# A nanobody on the helical face of a Vibrio DUF3226 protein

The surface this nanobody covered was mostly helical, with small alanine and serine side chains lying among glutamine and asparagine, and a charged patch of lysines and aspartate nearby. It belonged to our target, a DUF3226 domain-containing protein from Vibrio.

The target sequence: MNKLMLVEGKDEVGFFKEFLRKKNIEGIRIREVGGKDKIKSELKVVLQERGIEDLETLIVVQDADNSKASALQSLKATFSNLGLPVPDSDLEFRKNGKHPFKCGFYIMPGVDEQGMLEDLLLSSCTQETVKEEAIKYIERIEELSNERNDVKKPRNMAKAKLHAYLSGLEKHKPNIGLAVKASCFNLDSNKFDGLTTFLNDA

The starting nanobody: QVQLQESGGGLVEAGGSLRLSCLGSGLISGLFFMGWFRQAPGKEREFVASINDKGDYINYADSVKGRFTISRDNAKNTVYLQMSSLKPEDTAVYYCAGLDDKNKFVWGQGTQVTVSS

A model of the two together, with the target as the first chain:
Amino acid sequence: MNKLMLVEGKDEVGFFKEFLRKKNIEGIRIREVGGKDKIKSELKVVLQERGIEDLETLIVVQDADNSKASALQSLKATFSNLGLPVPDSDLEFRKNGKHPFKCGFYIMPGVDEQGMLEDLLLSSCTQETVKEEAIKYIERIEELSNERNDVKKPRNMAKAKLHAYLSGLEKHKPNIGLAVKASCFNLDSNKFDGLTTFLNDA
Amino acid sequence: QVQLQESGGGLVEAGGSLRLSCLGSGLISGLFFMGWFRQAPGKEREFVASINDKGDYINYADSVKGRFTISRDNAKNTVYLQMSSLKPEDTAVYYCAGLDDKNKFVWGQGTQVTVSS
């Protein structure tokens, strides 16, 4: 195990497996953490695993959610608390004298101050008209929820919009990994340039 | 659950100084990271400074390096932000924040700092 990338959940696993394949980036193993609340404990596990002395690169991927600034500080604080190399920002690597490996972060959707994987993907949909209709549909539900007591908006609007997009495609794609494999998103968009460079430097 | 309360904000002339305080109530010992963020009207909340539980890891935003100093007094359960050489662009609501072991932030309600030219 030379290069390890920690991701939150199954959607991220599916996305990054296909992203790495399409970009011809090899040698990065992906591990699901199972939630943001488990990032610190999983990092402790990684540090105690056999073969840690052979690790070259450790990457943590996290959503910006409501604030990229707070997501970045959370990762920096956690890495500092564990004695790990601490990058100054996302999309860069750092080493320290305590470990043979470098560390880096990616905070989705990248350049935006808020959001998650689904927002990044929505910004790169290849079927623009289908995306527009999917967004209209979900936003109409939100409008109705402000007008009617018998309608409640989706709890996660970005996920709802993305699933509506995927449901509107000619061929059904039941998950993000298969959708990426089928080119439902334009991975050559400049939205992915920083991530591509970062992962090539892993 | 820990609650955070900021104090020390106010109106100050450019070049002046202020000291903000962030008092914790409850179990602040579960917050291994303490810090300050600020938000000016119409802008995104931005990082200002942070300090870990031991006081041996301190970080500053580039815009405040050399002018602001963060410190922590564990006996008083308080984090401070000493602000010097204040500029009009430092005008914002300043928020104290703490981070627990589950990556959950605890936020204070904010204190207004206004720097007049």
């Amino acid at each position: 195990m030379n290069k390890l990338m920690l991701v939150e959940g199954k959607d991220e696993v599916g996305f990054f497996k296909e992203f790495l394949r399409k970009k011809n980036i090899e040698g990065i193993r992906i591990r699901e953490v199972g939630g943001k609340d488990k990032i610190k404990s999983e990092l402790k596990v990684v540090l105690q695993e056999r073969g840690i002395e052979d690790l070259e690169t450790l990457i943590v991927v996290q959503d910006a959610d409501n604030s990229k600034a707070s997501a970045l500080q959370s990762l920096k604080a956690t890495f500092s608390n564990l004695g790990l190399p601490v990058p100054d920002s996302d999309l860069e690597f750092r080493k320290n004298g305590k470990h043979p490996f470098k560390c880096g972060f990616y905070i989705m959707p990248g350049v935006d101050e808020q959001g998650m994987l689904e927002d990044l993907l929505l910004s790169s949909c290849t079927q623009e008209t289908v995306k527009e209709e999917a967004i209209k549909y979900i936003e109409r539900i939100e409008e109705l929820s402000n007008e009617r007591n018998d309608v409640k908006k989706p709890r996660n609007m970005a996920k709802a919009k993305l699933h509506a997009y995927l449901s509107g495609l000619e061929k059904h794609k039941p998950n993000i990994g298969l959708a990426v494999k089928a080119s439902c998103f334009n991975l050559d968009s400049n939205k992915f340039d920083g991530l591509t460079t970062f992962l090539n430097d892993a | 659950q820990v609650q955070l309360q900021e104090s020390g904000g106010g109106l100050v002339e450019a070049g002046g100084s202020l000291r903000l305080s962030c008092l914790g109530s409850g179990l602040i010992s579960g917050l291994f990271f303490m810090g300050w963020f600020r938000q000016a009207p119409g802008k995104e909340r931005e990082f200002v400074a942070s300090i870990n539980d031991k006081g041996d890891y301190i970080n500053y935003a580039d815009s405040v390096k050399g002018r602001f100093t963060i410190s922590r007094d564990n006996a008083k359960n308080t984090v401070y932000l000493q602000m010097s050489s204040l500029k009009p662009e430092d005008t914002a609501v300043y928020y104290c924040a703490g981070l627990d072991d589950k990556n959950k932030f605890v936020w204070g309600q904010g204190t207004q700092v206004t720097v007049s030219s």

Numbering runs sequentially along each chain, without an antibody scheme. Every structure and outcome here came from computation, and none from an experiment.

At the start, the binder's Phe32 and Phe33 in CDR1 lay around target Ala77, and its Tyr57 in CDR2 met target Ser80. Framework residues Phe37, Phe47 and Trp107 together covered the target's Ala69, Ser70 and Gln73, while CDR3 stretched from target Ser70 and Ser74 to Lys36, Asp37 and Lys40. Each design carried binder substitutions made on the best sequence so far, which we will call the template.

## 1. Gly30 to Glu, Phe105 to Trp

With Gly30 to Glu and Phe105 to Trp, predicted affinity rose, and this design became the template. In CDR3, Phe105 had rested on target Ser70 and Ser74. Tryptophan kept both, reached Gln73 and hydrogen-bonded to the Ser70 backbone. Its larger ring and NH donor probably helped, since position 30 in CDR1 had no lasting contact, but neither substitution was tested alone.

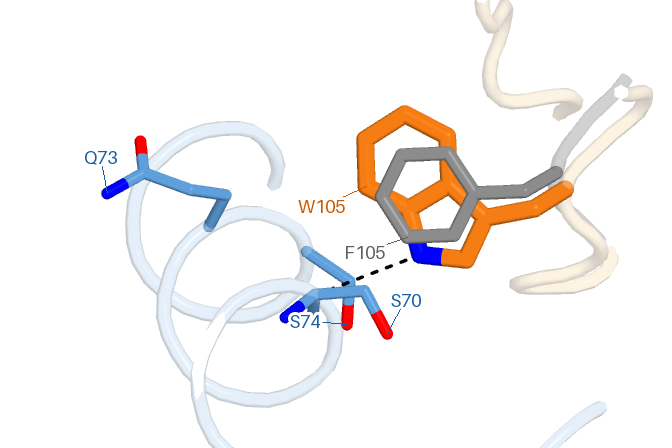
Phe105 to Trp beside target Ser70, Gln73 and Ser74, with the old side chain gray, the new one orange and target residues blue. Only one of the repeated predictions is pictured each time, with dashes for its possible hydrogen bonds; a bond that most other predictions lack is treated as absent in the text.

## 2. Lys102 to Ser, Lys104 to Ser

Lys102 to Ser and Lys104 to Ser, both in CDR3, lowered predicted affinity. Lys102 had lain against target Asp37, which the short serine only grazed, while position 104 had no regular partner in either form. The binder's Asn103 also lost its hydrogen bond to target Gln62, suggesting that the disturbance spread along the loop.

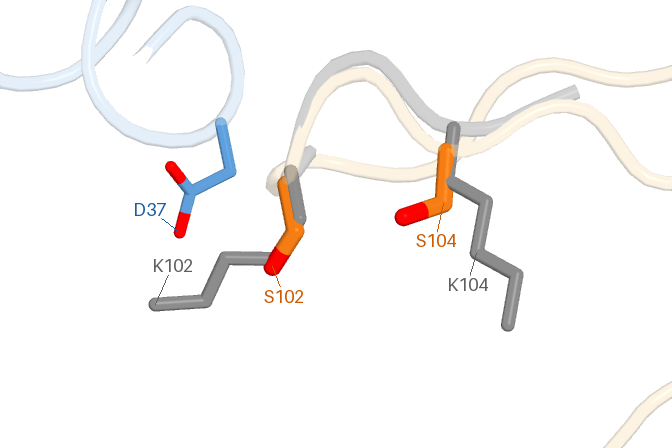
Lys102 to Ser and Lys104 to Ser, with target Asp37.

## 3. Lys102 to Asn, Trp105 to Gln

Next came Lys102 to Asn with Trp105 to Gln, and predicted affinity fell sharply. Glutamine hydrogen-bonded to target Ser70 and Ser74 but gave up the ring's broad packing, and asparagine hardly reached target Asp37. The binder's Asn103 lost its bonds to target Gln62 and Ser74. A new contact between binder Phe32 and target Lys40 evidently did not compensate.

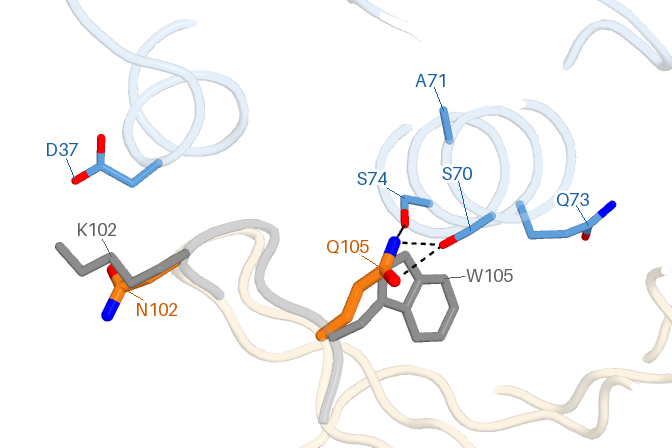
Trp105 to Gln and Lys102 to Asn, with target Asp37, Ser70, Gln73 and Ser74.

## 4. Lys102 to Trp, Asn103 to Glu

Pairing Lys102 to Trp with Asn103 to Glu brought a large fall in predicted affinity. In the template, Lys102 touched target Asp37, and Asn103 hydrogen-bonded to target Gln62, Ser74 and the Lys36 backbone. The variant could not be placed reliably, so its contacts were unknown. Glutamate's side chain lacks asparagine's hydrogen-bond donor, which may have contributed.

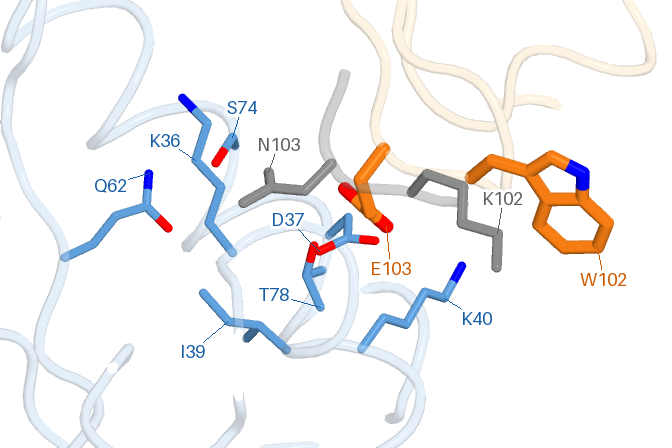
Asn103 to Glu and Lys102 to Trp laid onto the template's pose, near target Lys36, Asp37, Gln62 and Ser74.

## 5. Asp53 to Ser, Lys102 to Asp

After Asp53 to Ser and Lys102 to Asp, predicted affinity dropped steeply. No dependable pose emerged. It would be easy to blame repulsion between the new aspartate and target Asp37, but Asp53, despite having no steady target contact, might have supported CDR2. This pair could not separate those explanations.

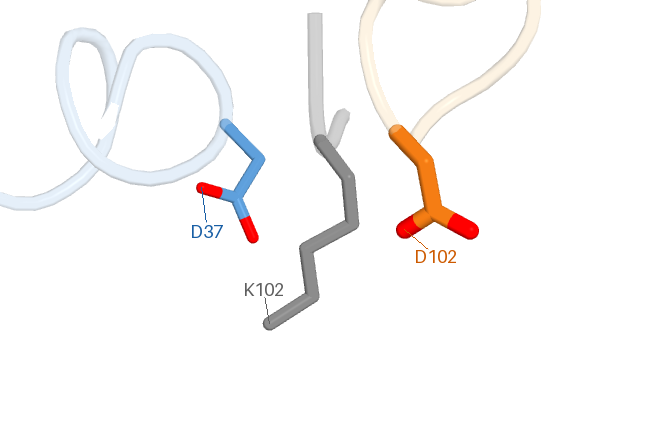
Lys102 to Asp beside target Asp37.

## 6. Phe33 to Lys

Phe33 to Lys, on its own, sent predicted affinity far down. The CDR1 ring had covered target Ala77, and with lysine the binder's position became uncertain. A flexible, charged chain was presumably a poor partner for that small nonpolar surface.

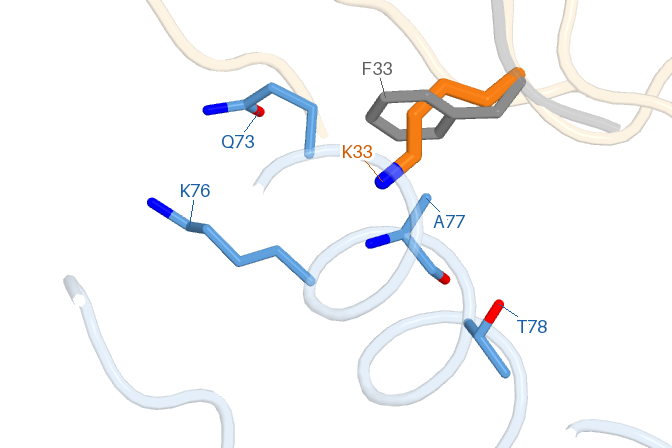
Phe33 to Lys laid onto the template's pose, near target Gln73, Lys76, Ala77 and Thr78.

## 7. Leu99 to Ser, Asn103 to Trp

The design carrying Leu99 to Ser and Asn103 to Trp fell heavily in predicted affinity. Both original CDR3 residues had met target Ser74, leucine by packing and asparagine by a hydrogen bond. Shrinking one and greatly enlarging the other may have spoiled the fit, though there was no trustworthy pose to check.

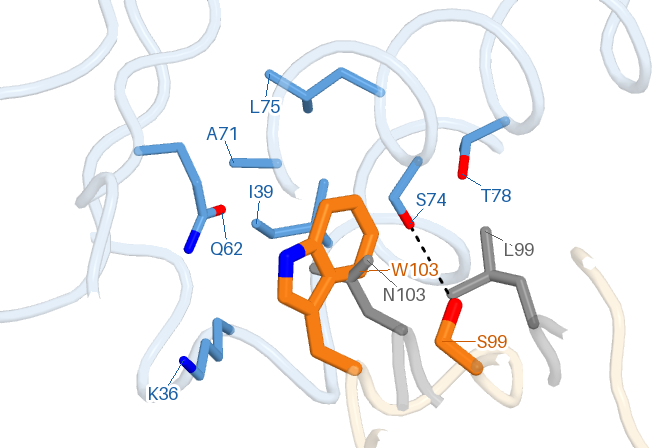
Asn103 to Trp and Leu99 to Ser, with target Lys36, Gln62, Ser74 and Thr78.

## 8. Lys102 to Thr

With Lys102 to Thr as the only substitution, predicted affinity fell. Threonine merely brushed target Lys36 and Asp37, whereas lysine had settled against Asp37. Here the cost could be assigned to position 102, perhaps because a short, branched side chain fitted the loop less well.

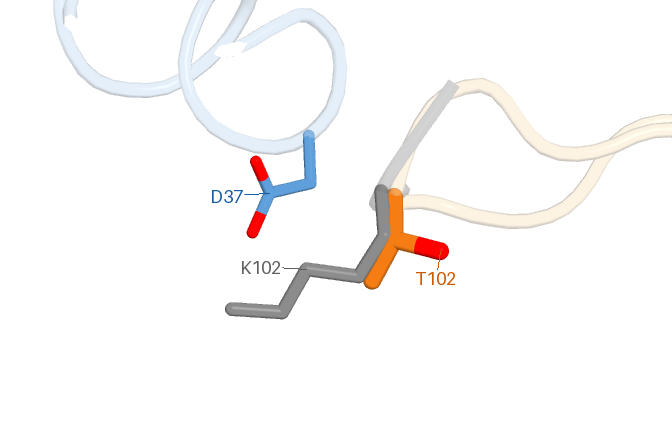
Lys102 to Thr beside target Asp37.

## 9. Tyr57 to Gly, Lys102 to Arg

Tyr57 to Gly together with Lys102 to Arg reduced predicted affinity. Glycine gave up the CDR2 contact with target Ser80, and arginine, though still positive, only skimmed target Lys36 and Asp37. The binder's Asp101 gained packing against target Lys40, but its Trp105 lost the bond to the target's Ser70 backbone. Either substitution could have been responsible.

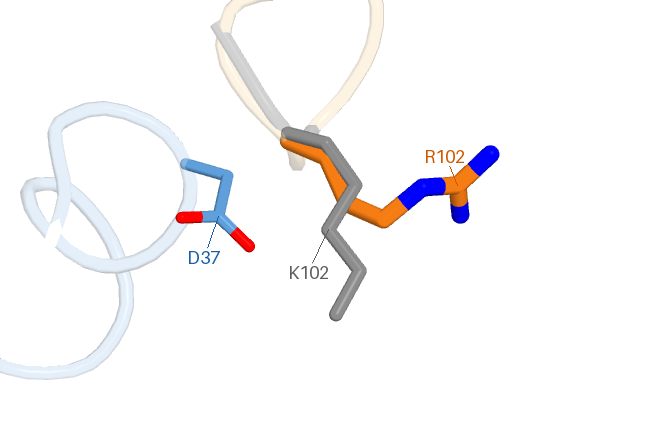
Lys102 to Arg beside target Asp37.

## 10. Phe33 to Asn, Lys102 to Pro

When Phe33 to Asn was combined with Lys102 to Pro, predicted affinity fell a long way. Asn33 still touched target Ala77, but Pro102 met target Lys40 instead of Asp37. The binder lost its Asp101 salt bridge to Lys40, its Asn103 bond to the Lys36 backbone and its Phe32 contact with Thr78, despite gaining hydrogen bonds to target Gln73 and Ser74. Proline may have reshaped CDR3.

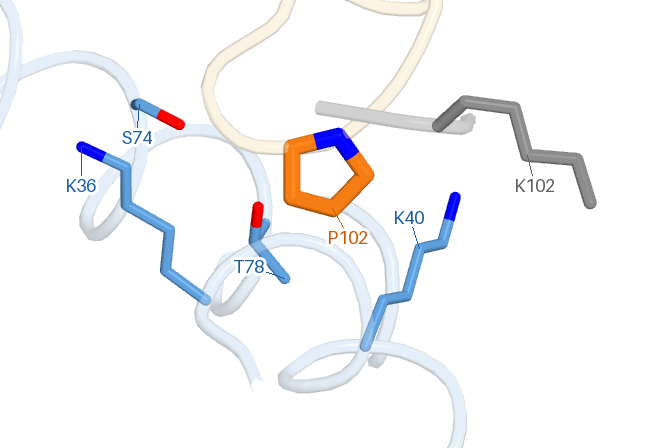
Lys102 to Pro, with the old binder laid onto the new pose, near target Lys36, Lys40, Ser74 and Thr78.

## 11. Leu31 to Phe, Lys104 to Arg

Leu31 to Phe in CDR1 and Lys104 to Arg in CDR3 raised predicted affinity, and both were carried into the template. Neither position engaged the target consistently before or after, so the contacts did not explain the gain.

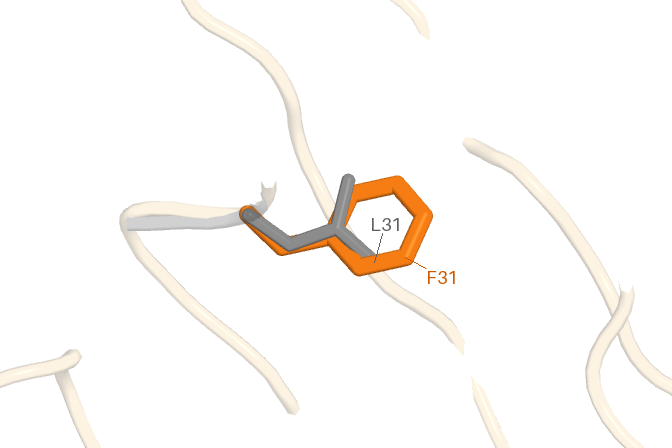
Leu31 to Phe, with no target residue near enough to draw.

## 12. Ser50 to Gly

The single substitution Ser50 to Gly produced a rise in predicted affinity and gave us a new template. This CDR2 serine had only grazed target Gln73. Once it was gone, the binder's Asn59 hydrogen-bonded to that glutamine. Removing a side chain may have made room for a neighbor to form a better contact.

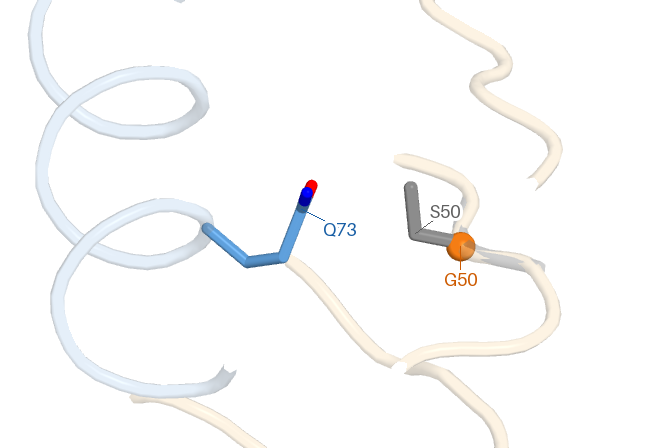
Ser50 to Gly beside target Gln73.

## 13. Tyr57 to His, Asn103 to His

With Tyr57 to His and Asn103 to His, predicted affinity fell sharply. His57 stayed on target Ser80 and added a hydrogen bond. His103 pressed against target Lys36, Ile39, Ser74, Leu75 and Thr78, bonding to Ser74 and Thr78, but lacked asparagine's bonds to Gln62 and the Lys36 backbone. Those particular bonds may have mattered more than the added contact, although the two substitutions were not separated.

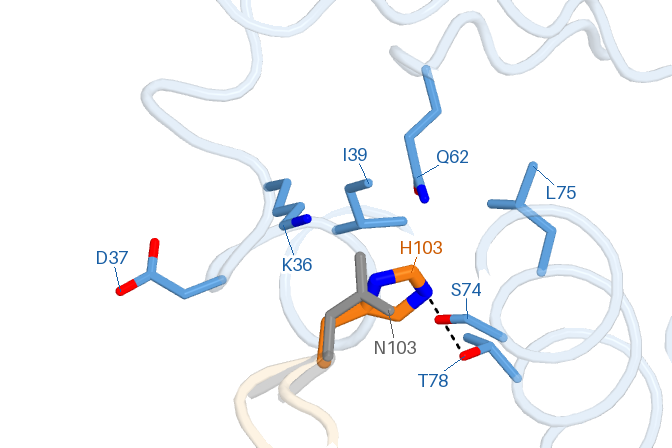
Asn103 to His among target Lys36, Ile39, Gln62, Ser74, Leu75 and Thr78.

## 14. Asp101 to Tyr, Asn103 to Glu

Asp101 to Tyr and Asn103 to Glu led to a fall in predicted affinity. Tyrosine traded the salt bridge with target Lys40 for a glancing touch. Glutamate turned to target Thr78 and the Lys40 backbone, abandoning asparagine's partners, and binder Lys102 slipped off target Asp37. The loop seemed to match the charged patch less well.

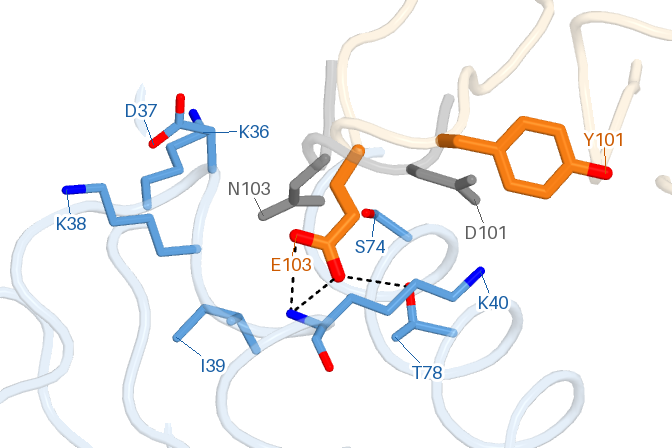
Asn103 to Glu and Asp101 to Tyr, with target Lys36, Asp37, Lys40, Ser74 and Thr78.

## 15. Glu30 to Ser, Lys102 to Asp

Glu30 to Ser with Lys102 to Asp left predicted affinity about level, and the template was kept. Position 30 still had no regular partner, and Asp102 scarcely met target Lys36 and Asp37. The same aspartate had accompanied a steep fall in design 5, with a different companion and an earlier template. Simple charge repulsion therefore seemed insufficient to explain that loss.

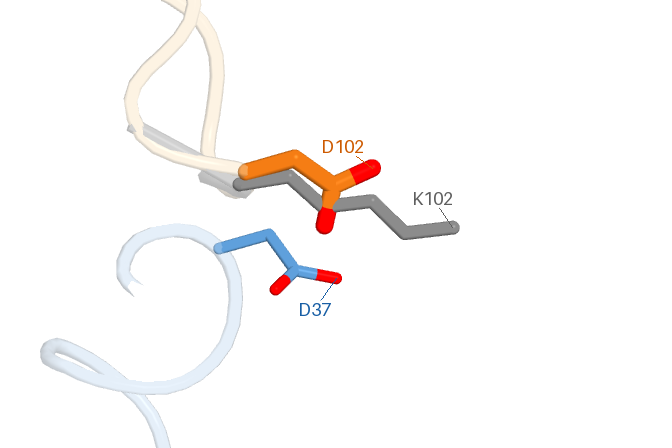
Lys102 to Asp near target Asp37.

## 16. Phe32 to Thr, Trp105 to Tyr

Following Phe32 to Thr and Trp105 to Tyr, predicted affinity dropped greatly. Phe32 had spanned target Ala77, Thr78 and Asn81, whereas threonine only brushed Lys40 and Asn81. Tyrosine kept the bond to the target's Ser70 backbone but no longer covered Gln73, and the binder's Asp101 lost its salt bridge. Binder Phe33 and Asn52 picked up target Gln73 and Asn81, respectively, apparently without making up for those losses.

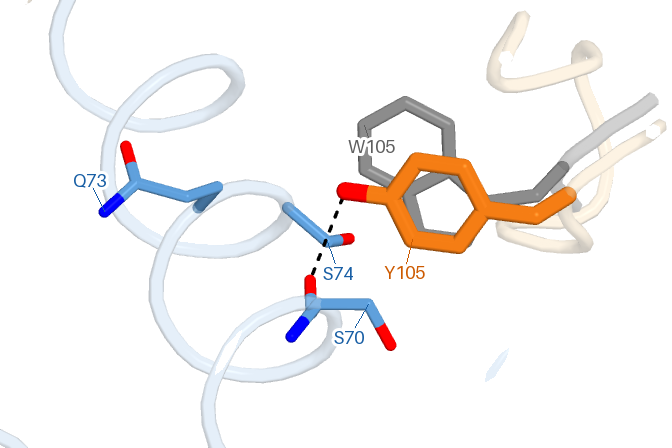
Trp105 to Tyr beside target Ser70, Gln73 and Ser74.

## 17. Tyr57 to Leu, Trp105 to Ile

Combining Tyr57 to Leu and Trp105 to Ile caused a steep fall in predicted affinity. Tyrosine had covered target Ser80, and tryptophan Ser70, Gln73 and Ser74, but the variant found no convincing placement. Hydrophobicity alone may not have replaced the flat rings or tryptophan's hydrogen bond.

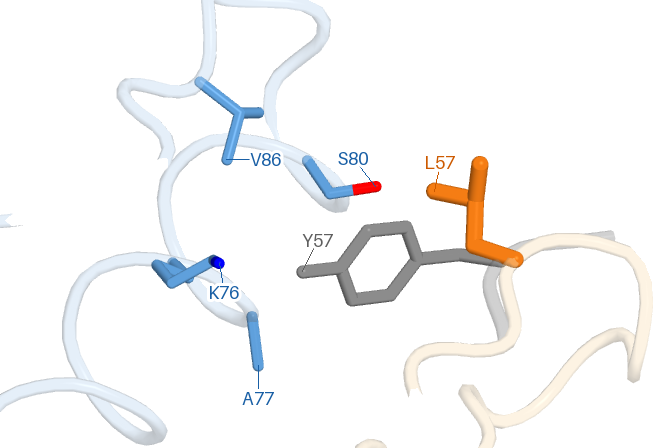
Tyr57 to Leu laid onto the template's pose, near target Lys76, Ala77, Ser80 and Val86.

## What this target wanted from a binder

The best design overall was design 12, carrying Gly30 to Glu, Leu31 to Phe, Ser50 to Gly, Lys104 to Arg and Phe105 to Trp. Its predicted affinity stood far above the start, and its interface was modelled with confidence.

Its sequence: QVQLQESGGGLVEAGGSLRLSCLGSGLISEFFFMGWFRQAPGKEREFVAGINDKGDYINYADSVKGRFTISRDNAKNTVYLQMSSLKPEDTAVYYCAGLDDKNRWVWGQGTQVTVSS

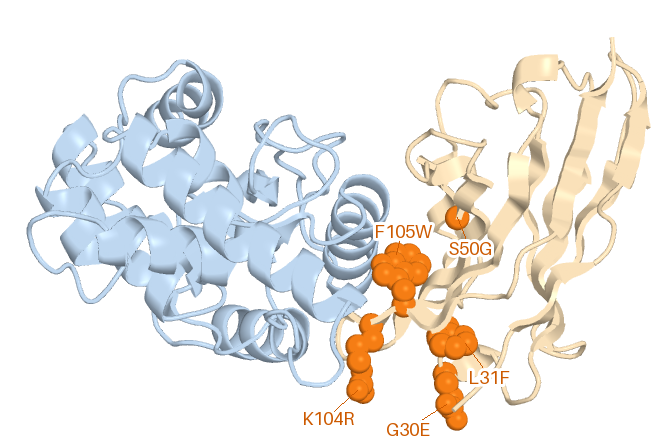
The whole final complex, with the target pale blue, the binder pale orange and side chains that differ from the start as orange spheres.

The predictions favored aromatic side chains laid over the target's helical face: Trp105 on Ser70, Gln73 and Ser74, Phe32 and Phe33 around Ala77, and Tyr57 on Ser80. Of these, only Phe33 was tested alone. The binder's Leu99 added packing on target Ser74, and its framework residues Phe37, Glu44, Phe47 and Trp107 made contacts but were never varied.

Toward the charged patch, they favored precise polar pairing: Asp101 with target Lys40, and the small amide of Asn103 linking target Gln62, Ser74 and the Lys36 backbone. Lysine was the safest choice at binder position 102, though aspartate was tolerated in one setting. Glycine was preferred to serine at position 50, where it seemed to let Asn59 reach target Gln73.

They argued against lysine at position 33, and against designs that shrank or removed the interface rings or put bulky or acidic residues at 103. Extra contacts did not guarantee higher predicted affinity, and the designs that gained kept the aromatic cover and the CDR3 polar contacts together.